Biochemist: Which surface does this minibinder cover on LptE, the bacterial LPS-assembly lipoprotein? Here are the sequences.

Target: MNTTRRFWLSSGGALLLAGCGFTLSRPTSYAFRSLHIAGSSLMGLGPEMQRLLQAGGTVEVITDPRQIERADLVLEILQEMREKVVVGRTSTGAVRENQLRLRVRFRVRNREGIERIPETELVQVRDITFNESYVLAKTAEETLLYANMQTDMIQQILRRLAALQQI

Starting binder, our first lead: DMEEPRIKMEELIRQYSPEQYPEALKEFTEFLLRSDQAYMLRNPGATAEDRQEYVRQVRELFRQLTRAFAEMAQ

Co-folded model of the target and the binder:
């Protein structure tokens, strides 16, 4: 009477799992090859958006005024505003909470002046608690929040540009 | 990734006295602004959720810096 236990050797499954847990990052693909960005200030979206598009390597950002007509698309930044709104007070009326807003209106037109993205308003919002004892720290936090909102705003606009299938 | 911002925060806490909190805060804020810009270049495929988590972690480090200097002043 044999009562020998057999050991199961199962080594194949672990090797297969080593490669399945990640997603490869791929560059954004655009249907256009050149873009002019109009209406942005030095502190606005335009300079950073230009740097990101140039780093992607497939889009020429046209800045020479004599060559703007070569652009497949013109992105027009019609408004870029930072707003701070009181949204909460203590029972004595002191400010407890502010809402920071970054508001951008833009449109995209092709070489014939046809709107490929109609005038669109995007808003980014962050809440920040206010504490009179830490005004310096709260001012620094606001600076970071506006920078973070600007980054997210740029990504929203770039995704809309990437969704265009014709120019 | 938070490793470089965390290291920077710890350096500032060691480098500055409690009275120099404004200088440390300014230096950390400038570092974090550069890190936010660099994040976008390093992570072109990042989702909105990835970016939200990155920002949440950065805000937490900022709070940790402020708390550390407040504790040092006591």

Structural biologist: Mostly one helical face, with both hydrophobic and polar side chains, which meets the binder's second and third helices. All structures and binding outcomes here are computed predictions, not experimental measurements.

Biochemist: What does L33F do, in binder helix 2?

Structural biologist: It is predicted to bind worse. Leu33 rests against the target's Leu144, and the mutant has no reliable placement. An aromatic ring may fit poorly there.

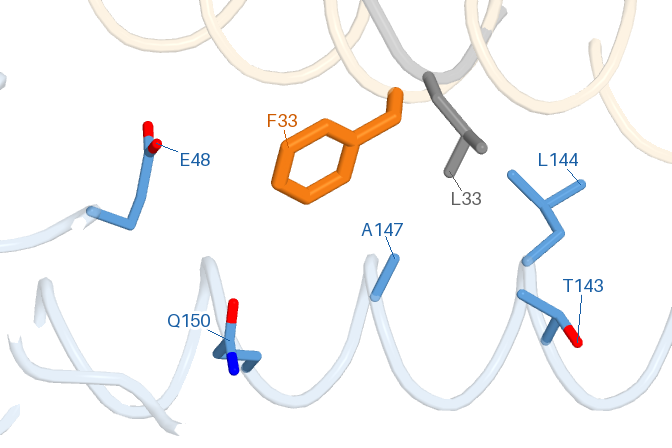
L33F near target Thr143, Leu144 and Ala147, with the old side chain gray, the new one orange and target residues blue. These views use one predicted model apiece and draw its polar contacts as dashes; the discussion ignores those that don't recur across predictions.

Biochemist: And T29R+L33F?

Structural biologist: Predicted binding is greatly reduced. Thr29, also in helix 2, grazes target Ala140 and Thr143. The mutant's position is uncertain, but it fares worse than L33F alone, suggesting that a long, charged arginine adds to the harm.

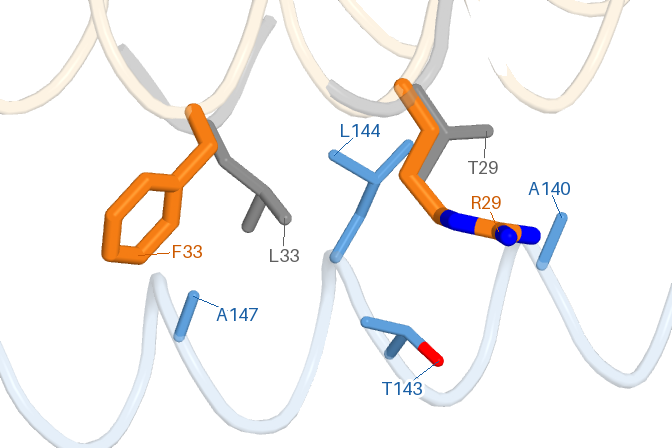
T29R+L33F laid onto the earlier pose, near target Ala140, Thr143 and Leu144.

Biochemist: What about R51E, in helix 3?

Structural biologist: It is predicted to be very harmful. Arg51 forms a salt bridge with target Asp152 and touches Gln155, though it also lies near the positive Arg159. No dependable pose emerges for the mutant; glutamate plausibly turns attraction to Asp152 into repulsion.

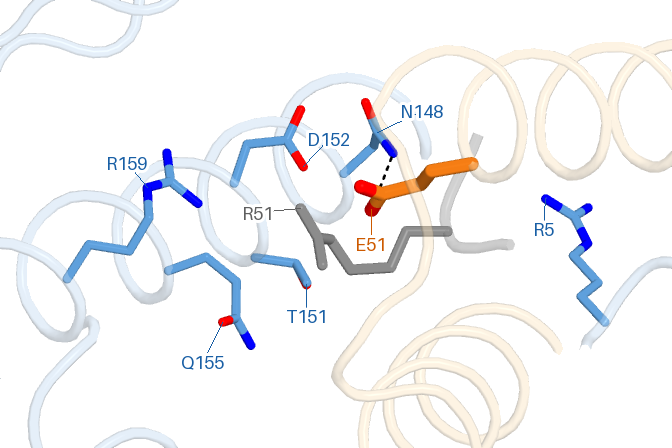
R51E near target Asp152, Gln155 and Arg159.

Biochemist: How does Q37N fare?

Structural biologist: Predicted binding is essentially unchanged, so we keep the starting design. Either amide in this helix 2 position only skims target Glu48. Binder Asp36 loses its hydrogen bond to target Asn148 at no evident cost.

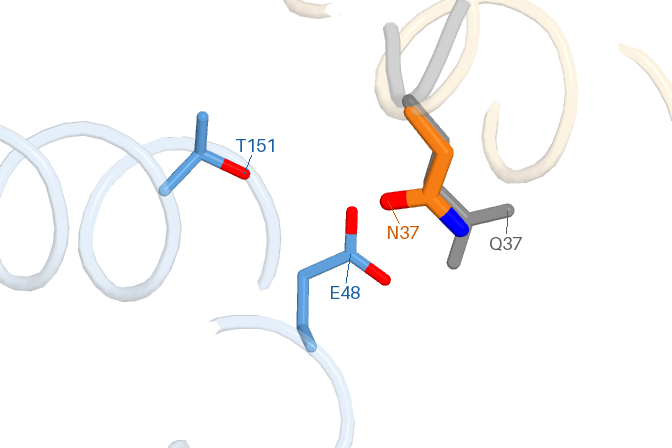
Q37N near target Glu48 and Thr151.

Biochemist: And M40K, further along that helix?

Structural biologist: It is predicted to be harmless, without earning a place. Met40 contacts target Leu52, Thr151 and Gln155; lysine keeps only Thr151, adding a hydrogen bond. The binder shifts, gaining packing elsewhere while its Asp36 loses hydrogen bonds, so the changes may cancel.

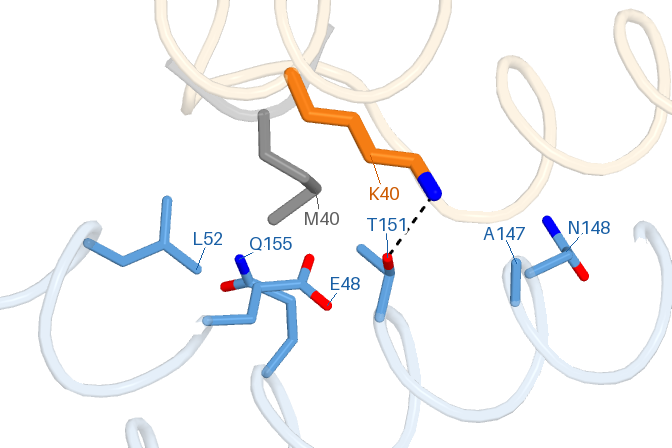
M40K near target Leu52, Thr151 and Gln155.

Biochemist: What happens with P22M?

Structural biologist: The mutant is predicted to bind much worse. Pro22, early in helix 2, leans on target Leu136. With no trustworthy pose for methionine, the contacts don't explain so large a loss.

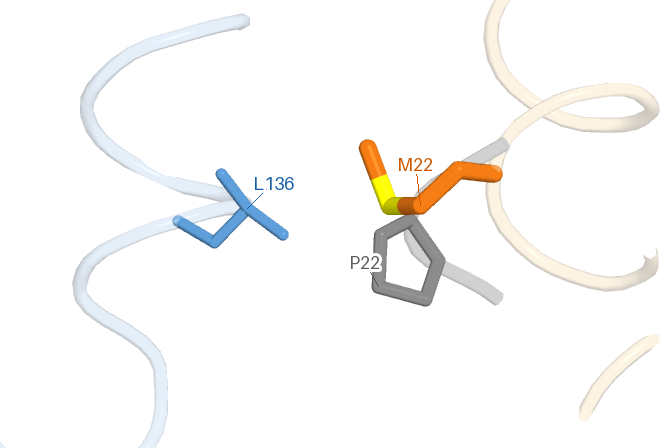
P22M laid onto the earlier pose, beside target Leu136.

Biochemist: What about L25S+F62L?

Structural biologist: Predicted binding is sharply reduced. Leu25 in helix 2 covers target Leu136 and Ala140, while Phe62 in helix 3 meets Ala140, Glu141 and Leu144. Both side chains shrink and the placement becomes uncertain, but this pair alone cannot assign blame.

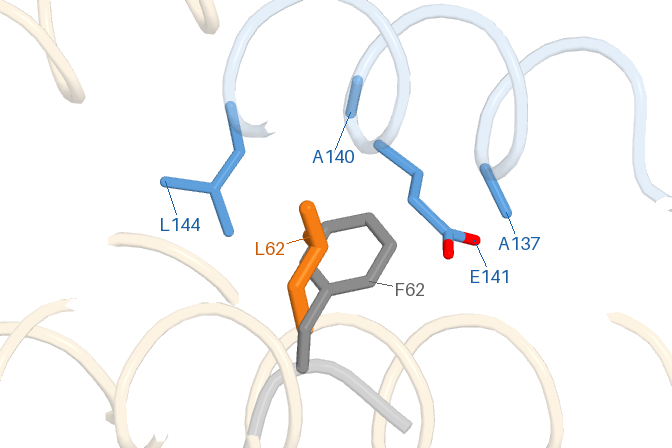
The pair's F62L mutation near target Ala140, Glu141 and Leu144.

Biochemist: And Q15K, in helix 1?

Structural biologist: It is predicted to bind about equally, and isn't kept. Neither residue contacts the target steadily, although a few contacts change elsewhere.

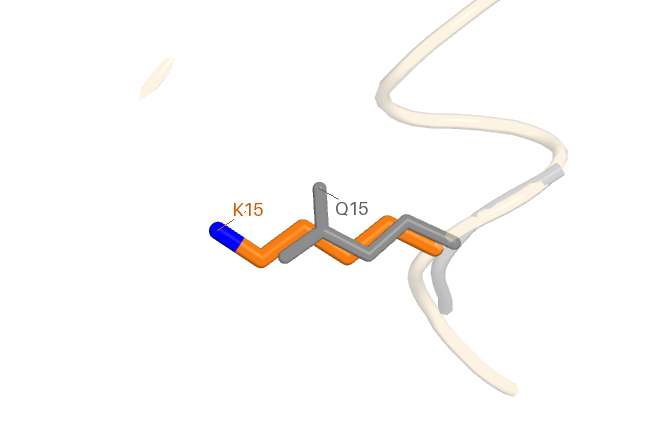
Q15K with the old binder laid onto the new pose and no target residue close enough to draw.

Biochemist: How about Q37H+R51W?

Structural biologist: That is predicted to be harmful. It replaces Gln37's faint contact with target Glu48 and Arg51's salt bridge to Asp152, leaving no convincing pose. I suspect the lost charge, though neither mutation is isolated.

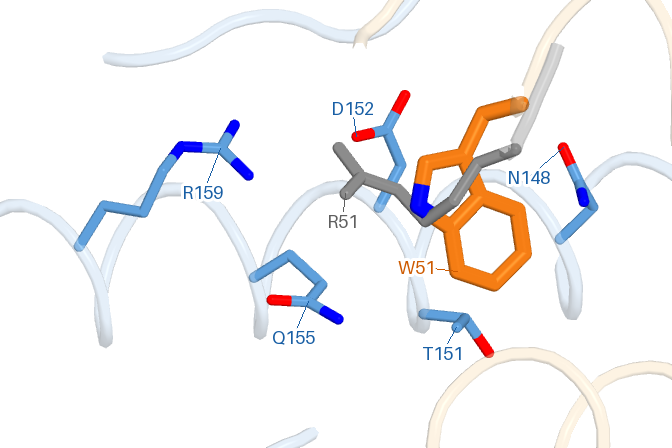
The pair's R51W mutation near target Asp152, Gln155 and Arg159.

Biochemist: What does F62L do alone?

Structural biologist: It is predicted to bind much better, and becomes the current lead. Leu62 retains target Ala140 and Glu141 but gives up Leu144, and binder Asp36 loses its bond to Asn148. Those losses don't explain the gain; perhaps leucine fits more easily than the ring. The result also points to L25S as the damaging half of the earlier pair.

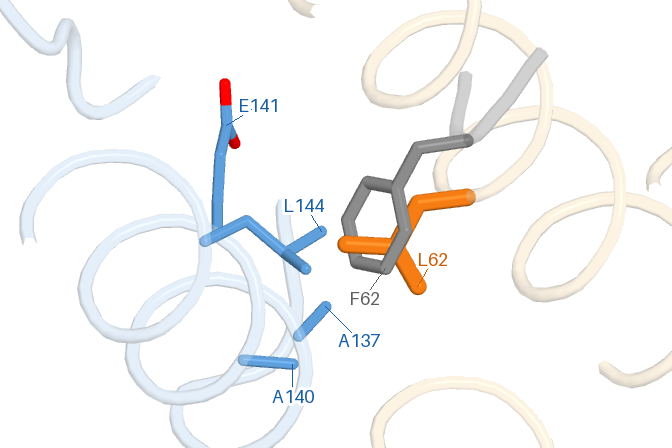
F62L near target Ala137, Ala140, Glu141 and Leu144.

Biochemist: On that lead, what does L25F do?

Structural biologist: Predicted binding is greatly reduced. Leu25 sits against target Leu136 and Ala140, whereas the mutant cannot be placed reliably. Phenylalanine is hydrophobic too, so size and shape probably matter here.

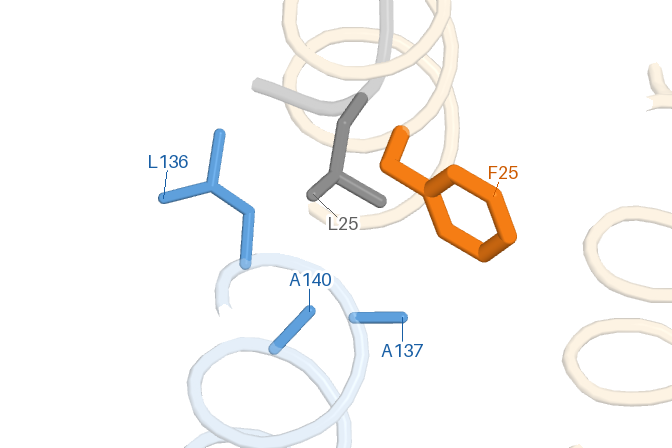
L25F near target Leu136, Ala137 and Ala140.

Biochemist: And L25H+L62K?

Structural biologist: This mutant is predicted to bind far worse. Both leucines touch target Ala140, and more polar replacements may spoil that hydrophobic packing. The new pose is doubtful, and their effects can't be separated.

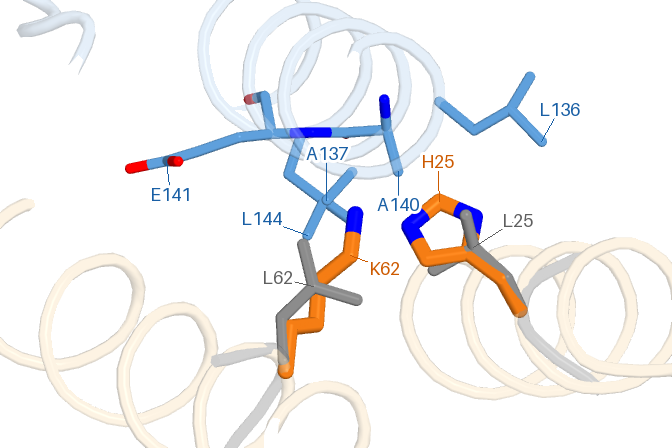
L25H+L62K laid onto the earlier pose, near target Leu136, Ala140 and Glu141.

Biochemist: What about D36Y, in helix 2?

Structural biologist: Predicted binding is improved, making this the current lead. Asp36 only brushes target Ala147 and Thr151 in the previous lead. Tyrosine lies against both and against Asn148, to which it also hydrogen-bonds. Its ring likely supplies packing while its hydroxyl suits these polar neighbours. Elsewhere, binder Tyr21 replaces Pro22 against target Leu136.

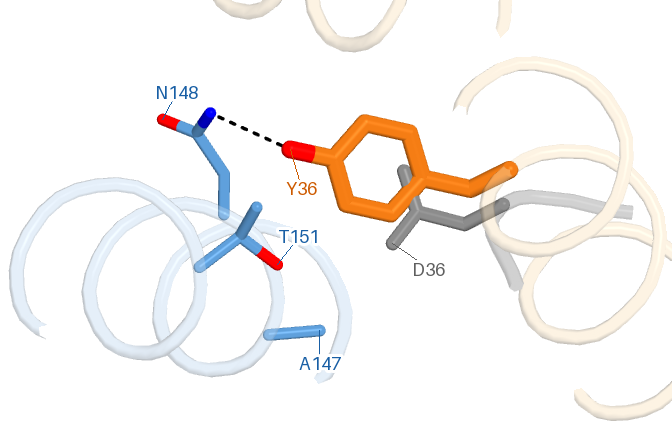
D36Y near target Ala147, Asn148 and Thr151.

Biochemist: How does P22E compare?

Structural biologist: Predicted binding is about unchanged, so proline stays. Pro22 has no steady contact in this lead; glutamate reaches target Leu136, while binder Leu25 loses target Ala137. Proline thus seems dispensable in this background, despite the methionine result.

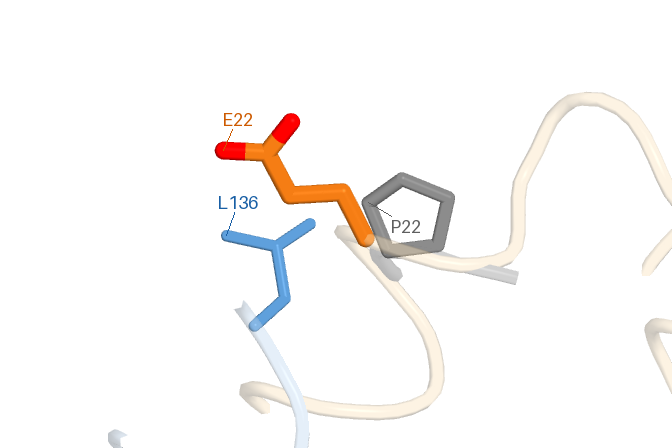
P22E beside target Leu136.

Biochemist: And T29I+R63F?

Structural biologist: Together they are predicted to be harmless, and the current lead stands. Ile29 keeps threonine's contact with target Ala140 and adds Leu144. In helix 3, Arg63's salt bridge to target Glu141 disappears, and phenylalanine finds no steady partner. A gain may offset a loss, or neither may matter much.

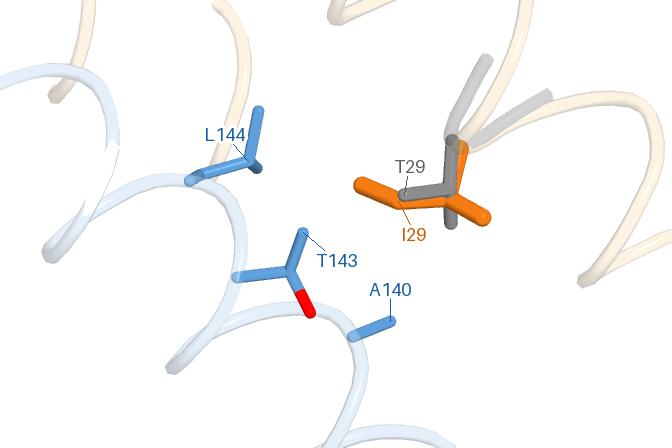
The pair's T29I mutation near target Ala140, Thr143 and Leu144.

Biochemist: What about I7R+M40V?

Structural biologist: The pair is predicted to be helpful, and both are kept. Position 7 in helix 1 has no stable target contact either way, and Val40 touches target Thr151 just as methionine does. Binder Pro22 takes target Leu136 back from Tyr21. These contacts don't explain the gain, and neither mutation can be credited alone.

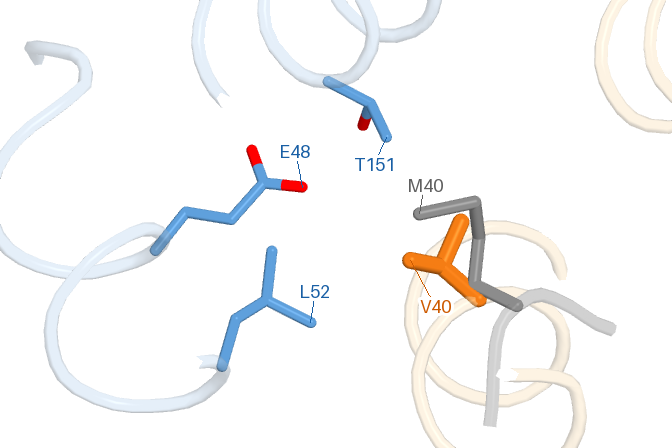
The pair's M40V mutation near target Glu48, Leu52 and Thr151.

Biochemist: Which design ranks best overall?

Structural biologist: The one carrying I7R+D36Y+M40V+F62L, which is predicted to bind much better than the start, with a confidently modelled interface.

Its sequence is: DMEEPRRKMEELIRQYSPEQYPEALKEFTEFLLRSYQAYVLRNPGATAEDRQEYVRQVRELLRQLTRAFAEMAQ

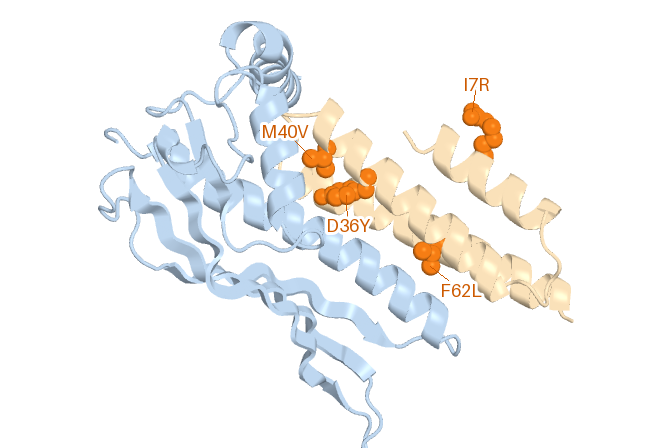
The final complex, with the target pale blue, the binder pale orange and side chains that differ from the start as orange spheres.

Biochemist: So what does this target want from a binder?

Structural biologist: The predictions favor aliphatic packing over target Leu136, Ala140 and Leu144, supplied by binder leucines 25, 32, 33 and 62, with Pro22, Thr29 and Val55 alongside. Toward the polar end, they favor tyrosine at 36, hydrogen-bonding to target Asn148 and Thr151, and accept a compact valine at 40. Arg51 pairs with target Asp152, while Arg59 and Arg63 pair with target Glu141, though Arg63 appears replaceable in combination with T29I.

They disfavor phenylalanine at binder positions 25, 33 and 62, serine at 25, methionine at 22, glutamate at 51 and probably arginine at 29, as well as making both 25 and 62 polar.